The target is Multi-ubiquitin domain-containing protein: MISQGPKFTIDIEGTLHSWDKDTITTEEIIQLGGWDPSQGAIVIDKDNNETTLKPGEVVELKPGMGFSKKVRFKRGFHA

The starting antibody Fv, with each chain numbered sequentially: VH: QVQLVQSGAEVKKPGASVKVSCKAFGYTFTTSFIHWVRQAPGQGLEWVGWINPRTDKINYAQKFQGRVTMTRDTSISTAYMELSRLRSDDTAVYYCARMPLGLFGADIWGQGTMVTVSS VL: DIQMTQSPSSVSASVGDRVTIACRASESTVQVINWYQQRPGKAPQLLIYADSNLESGVPSRFSGSGSGTDFTLTINSLQPEDFATYYCQQHHGADVTFGGGTKLEIK

Every structure and binding effect described here is a computational prediction, not a measurement.

With VH N52R + VL Q31M, the binder is predicted to grip the target about as well as the starting design. VH Asn52 only grazes target Glu13, and the arginine merely brushes target Ser68 instead. VL Gln31 rests against target Leu16 and hydrogen-bonds to its backbone, whereas methionine has no amide and makes only glancing contact. That bond therefore looks dispensable. The starting design remains the template, the best design so far, on which the next mutant is built.

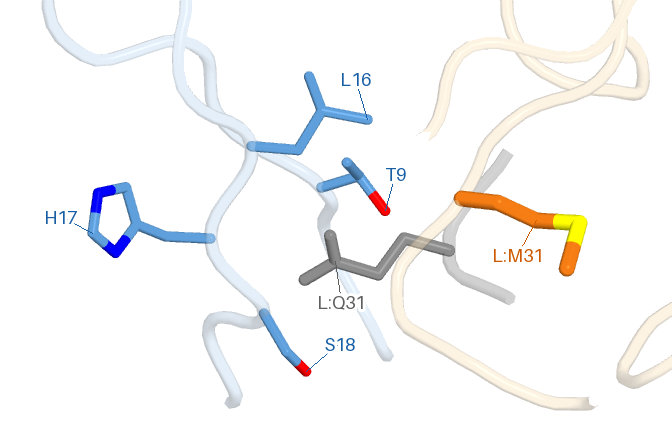
VL Q31M near target Thr9, Leu16, His17 and Ser18, with the old side chain gray, the new one orange and target residues blue. Here and below, any dashes link polar atoms that lie close in one sampled model; the description keeps to bonds found in a majority of the models.

The predicted consequence of VH T31N + VL G93V is strengthened binding. VH Thr31 lies against target Ile44 and Asn48; asparagine keeps the Ile44 contact and hydrogen-bonds to the Asn48 backbone. Nearby, VH Thr28 and Ser32 also gain bonds to target Asn48. VL Val93 retains glycine's main-chain bond with target Leu16. The contacts point toward the VH substitution, although this pair cannot separate the effects. Both enter the template.

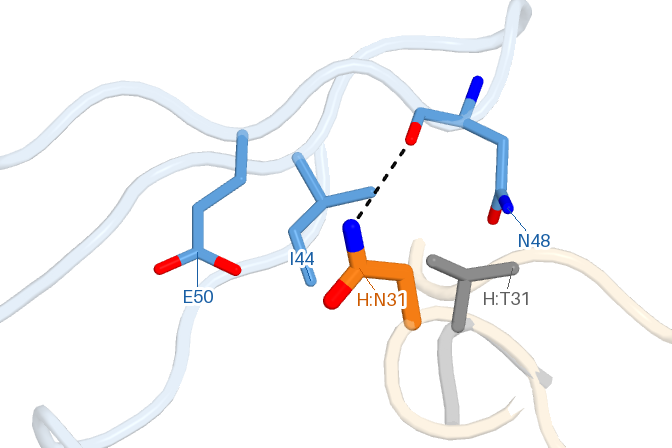
VH T31N beside target Ile44, Asn48 and Glu50.

When VL Y49M is introduced, the modelled complex is about as tight as before. This framework tyrosine only skims target Lys46, and methionine finds no lasting partner. Several VH contacts shift, with gains and losses, but the ring itself seems to contribute little. The template keeps tyrosine.

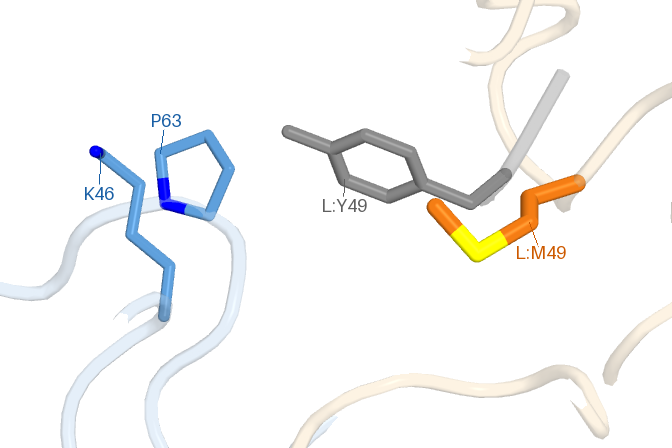
VL Y49M near target Lys46 and Pro63.

With VH N31D + VL Y49R, the predicted grip on the target is far worse. The mutant cannot be placed reliably, so there are no new contacts to read. Aspartate lacks the hydrogen-bond donor that VH Asn31 can offer the backbone of target Asn48, and it brings negative charge near target Glu50. That is a plausible cause, but the new VL arginine could also repel target Lys46. Neither is kept.

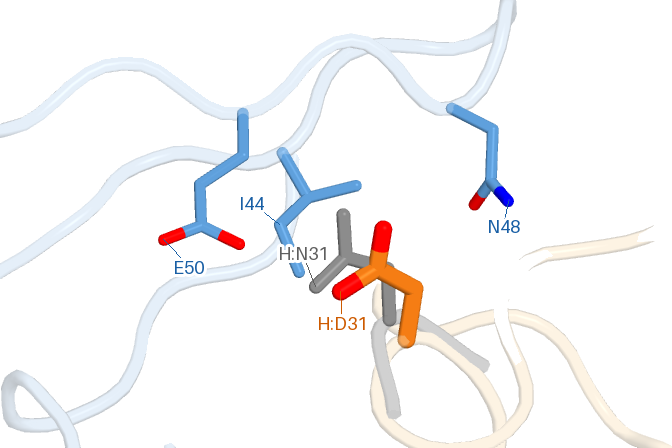
VH N31D with target Ile44, Asn48 and Glu50.

The computed consequence of VH R54T + VH G102Y is greatly weakened binding, again without a dependable structure. Threonine cannot reproduce the salt bridge from VH Arg54 to target Glu50. VH Gly102, in CDR-H3, comes close enough to bond to target Asp11 through its backbone, which may leave no room for a tyrosine ring. Either substitution could be responsible, and the template stands.

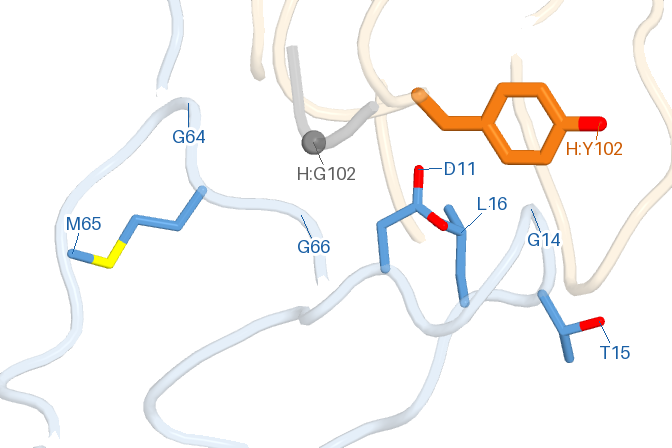
VH G102Y, laid onto the template's pose, among target Asp11, Gly14, Gly64 and Met65.

When VH R54Y + VL V93I is introduced, the complex is predicted to be weaker. VH Tyr54 contacts target Ile42 and Val71 and bonds to the Val71 backbone, but the salt bridge to target Glu50 is gone. VL Ile93 preserves the main-chain bond with target Leu16. Losing the charge pair is the likelier explanation, though it is not tested alone. Both are set aside.

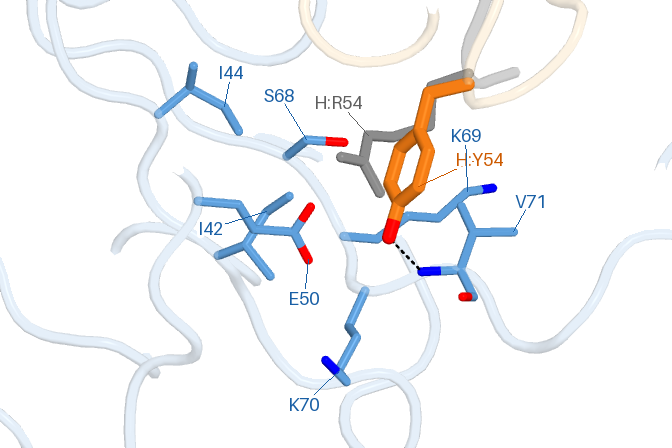
VH R54Y near target Ile42, Glu50 and Val71.

With VL Q31N + VL V93G, the binder is expected to hold the target about equally well. The shorter VL Asn31 draws back from target Leu16, while neighboring VL Val30 settles against target Leu16, His17 and Ser18, perhaps compensating. VL Gly93 still bonds to target Leu16, since a bond between backbones needs no side chain. The template is unchanged.

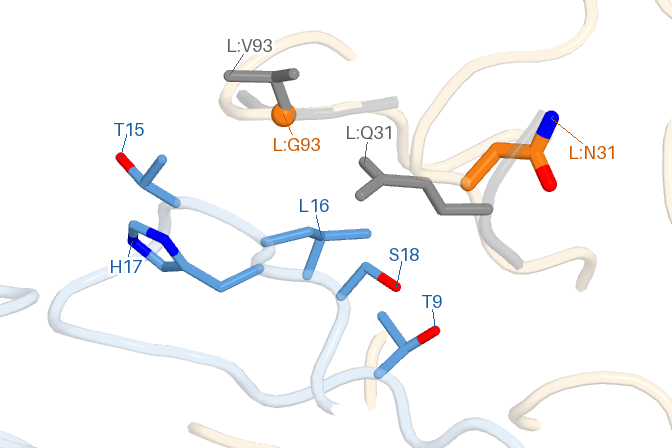
VL Q31N + VL V93G around target Thr15, Leu16, His17 and Ser18.

For VH L101D, the predicted consequence is severely weakened binding. VH Leu101 sits on a patch formed by the target strand residues Ile44, Gly66 and Phe67; with aspartate, no trustworthy bound arrangement emerges. This single substitution pins the loss on one position. It probably forces a charge onto a largely nonpolar surface, close to acidic target Asp11. Leucine stays.

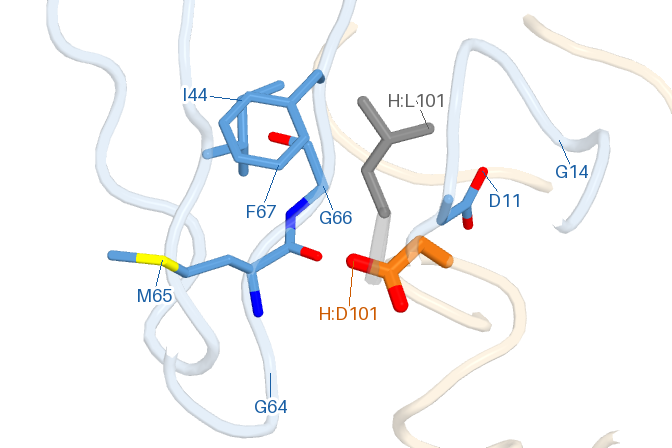
VH L101D, laid onto the template's pose, against target Asp11, Ile44, Gly66 and Phe67.

When VH S32Q + VL Q31N is introduced, the computed complex is tighter. VH Gln32 keeps serine's hydrogen bond to target Asn48 and is long enough to lie against that residue too. VL Asn31 again loosens the contact with target Leu16, while VH Leu101 gains contact with target Asp11 and Glu13. Fuller packing may explain the improvement, but neither substitution can claim it alone. Both are carried forward.

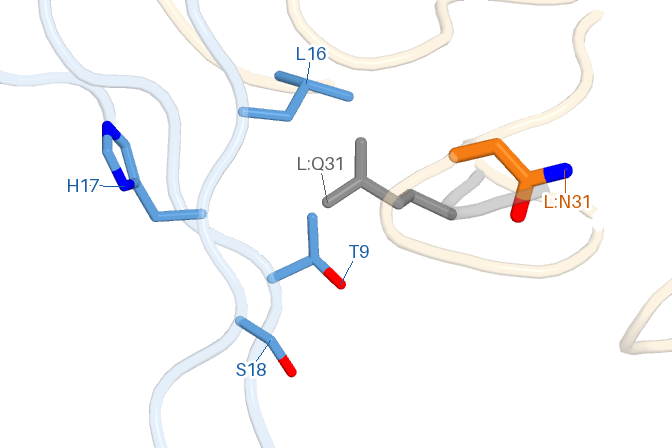
VL Q31N beside target Thr9, Leu16, His17 and Ser18.

With VH F33V, the binder is predicted to grip the target better. VH Phe33 covers the target loop residues Glu13 and Gly14, which valine hardly reaches. CDR-H2 takes over: VH Trp50 meets target Gly14, VH Asn52 bonds to the backbone of target Glu13, and VH Thr55 leans on that glutamate. The bulky ring may have been holding these neighbors away. Although VH Leu101 loses touch with target Gly66 and Phe67, valine joins the template.

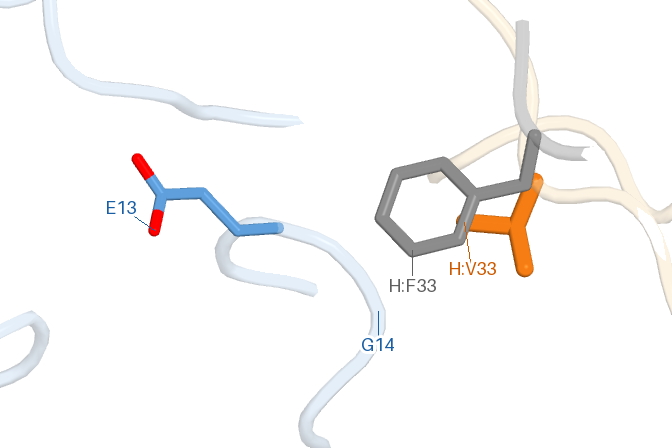
VH F33V next to target Glu13 and Gly14.

The modelled consequence of VH G102S + VL H91A is much weaker binding. VH Ser102 keeps the backbone bond to target Asp11 and presses against target Gly64 and Met65, but loses the main-chain bond that glycine makes with Gly64 in the current template. VL Ala91 gives up most of histidine's contact with target Leu16. Crowding of CDR-H3, poorer coverage of that leucine, or both could be at work. Neither is retained.

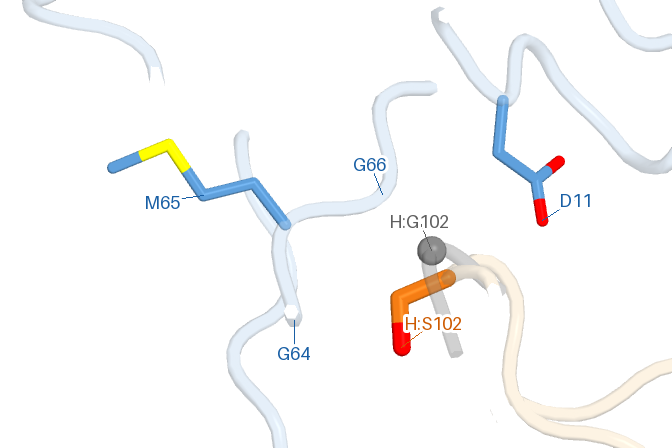
VH G102S among target Asp11, Gly64, Met65 and Gly66.

When VL N31Q + VL V93G is introduced, predicted binding is essentially no different. VL Asn31 contacts target Leu16 in this template; glutamine does likewise and adds a hydrogen bond to target Ser18. VL Gly93 maintains the backbone link to target Leu16. An extra hydrogen bond need not pay, possibly because it replaces bonds to water. The template stays as it is.

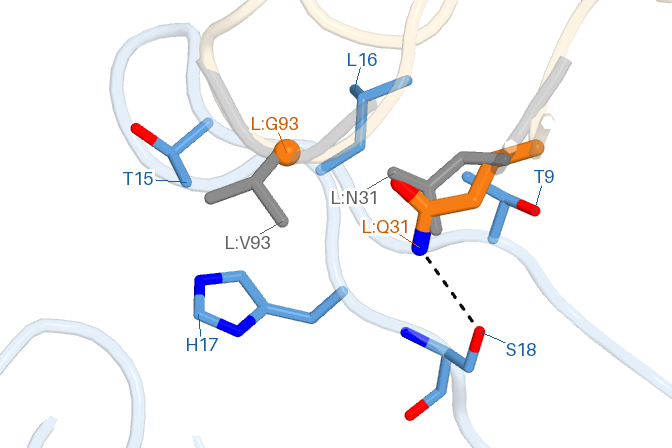
VL N31Q + VL V93G near target Thr15, Leu16 and Ser18.

With VH Q32S + VL H91K, the computed grip on the target improves. VL Lys91 lies along target Leu16, as histidine does, and also hydrogen-bonds to the backbone of target Gly14, a role suited to a long chain ending in an amine. VH Ser32 still bonds to target Asn48, and VH Asn31 gains a bond to target Glu50, although VH Gly102 loses its backbone bonds. The lysine is an appealing explanation, but it is not isolated. Both pass into the template.

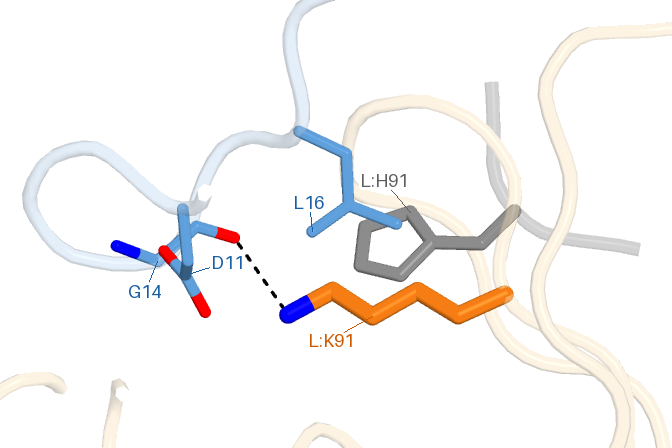
VL H91K with target Asp11, Gly14 and Leu16.

The expected consequence of VH T28L + VL V32I is weakened binding. VH residue 28 bonds to target Asn48 through its backbone either way. VL Val32 fits against target Leu16, whereas the larger isoleucine only brushes target Thr9 and Leu16. CDR-H3 also loses contacts with target Ile10, Lys46 and Asn48, suggesting that added bulk at one site or both disturbs the wider fit. The pair is dropped.

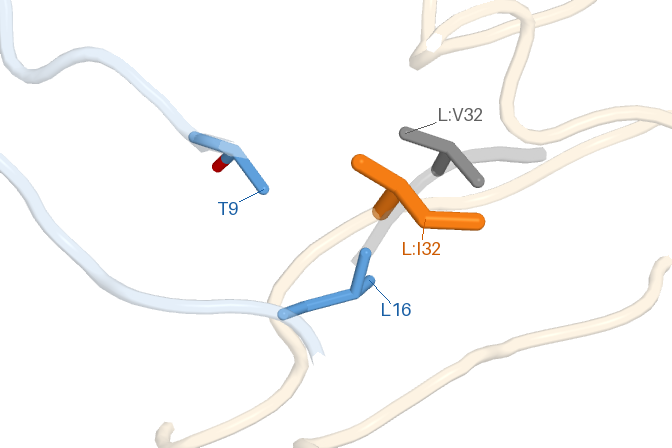
VL V32I beside target Thr9 and Leu16.

When VH N31W + VH L103Q is introduced, the complex is predicted to be about equally tight. VH Trp31 covers target Ile44 and Asn48 but forfeits asparagine's hydrogen bonds, and VH Gln103 largely gives up leucine's contact with target Lys46. Meanwhile VH Arg54 exchanges its bond to target Lys70 for bonds to target Ser68 and Lys69. Gains and losses appear to cancel, and the template is retained.

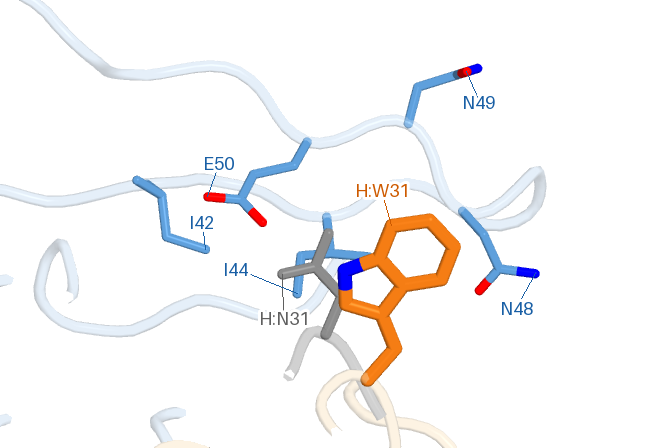
VH N31W against target Ile44, Asn48 and Glu50.

With VH N52K + VL V93M, the binder is modelled to grip the target worse. VH Lys52 trades asparagine's bond to the backbone of target Glu13 for a salt bridge with its side chain and a bond to target Ser68. However, VH Lys57 loses its own salt bridge to that glutamate, and VH Thr55 loses contact with it, so the new lysine may simply displace existing partners. VL Met93 keeps the backbone bond to target Leu16, though a cost from its size cannot be excluded. Neither is adopted.

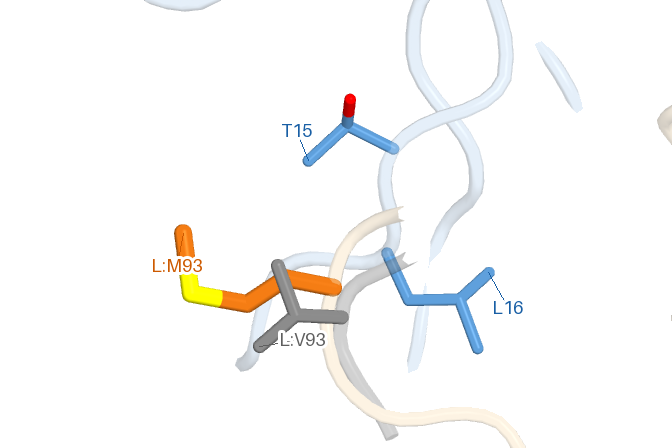
VL V93M next to target Thr15 and Leu16.

The best design overall carries VH T31N + VH F33V + VL Q31N + VL H91K + VL G93V and is predicted to bind far better than the start: VH: QVQLVQSGAEVKKPGASVKVSCKAFGYTFTNSVIHWVRQAPGQGLEWVGWINPRTDKINYAQKFQGRVTMTRDTSISTAYMELSRLRSDDTAVYYCARMPLGLFGADIWGQGTMVTVSS VL: DIQMTQSPSSVSASVGDRVTIACRASESTVNVINWYQQRPGKAPQLLIYADSNLESGVPSRFSGSGSGTDFTLTINSLQPEDFATYYCQQKHVADVTFGGGTKLEIK

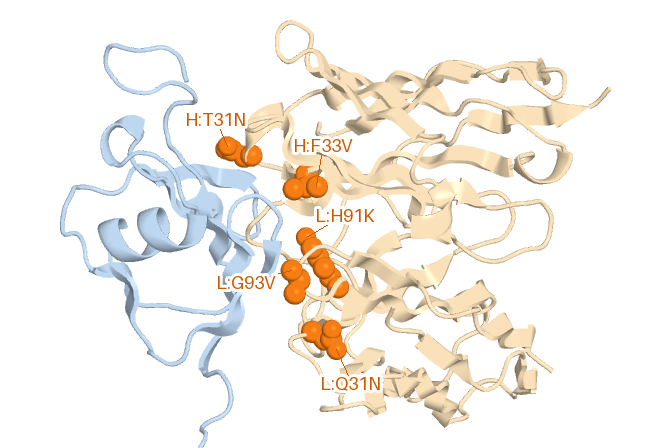
The whole final complex, with the target pale blue, the binder pale orange and side chains that differ from the start as orange spheres.

The predictions favor a binder with a nonpolar center and well-placed polar groups around it. In CDR-H3, VH Leu101 covers target Ile44 and Gly66, VH Phe104 lies across target Thr9, Ile10, Asp11 and Leu16, and VH position 102 is best left as glycine. Target Asn48 and Glu50 take hydrogen bonds from VH Asn31, supported by VH Ser32 at the former and a salt bridge from VH Arg54 at the latter. A smaller side chain at VH position 33 appears to let VH Trp50, Asn52, Thr55 and Lys57 gather around target Glu13 and Gly14.

On the VL side, the favored arrangement surrounds target Leu16 with VL Val32, the backbone of VL residue 93 and a long hydrogen-bond donor at VL position 91. VL position 31 is comparatively tolerant, and glycine or valine serves at VL position 93.

The clearest thing to avoid is aspartate at VH position 101. Paired substitutions argue, less directly, against negative charge at VH 31, losing the arginine at VH 54, lysine at VH 52 and any side chain at VH 102. They also cast doubt on arginine at VL 49, alanine at VL 91 and extra bulk at VH 28, VL 32 or VL 93.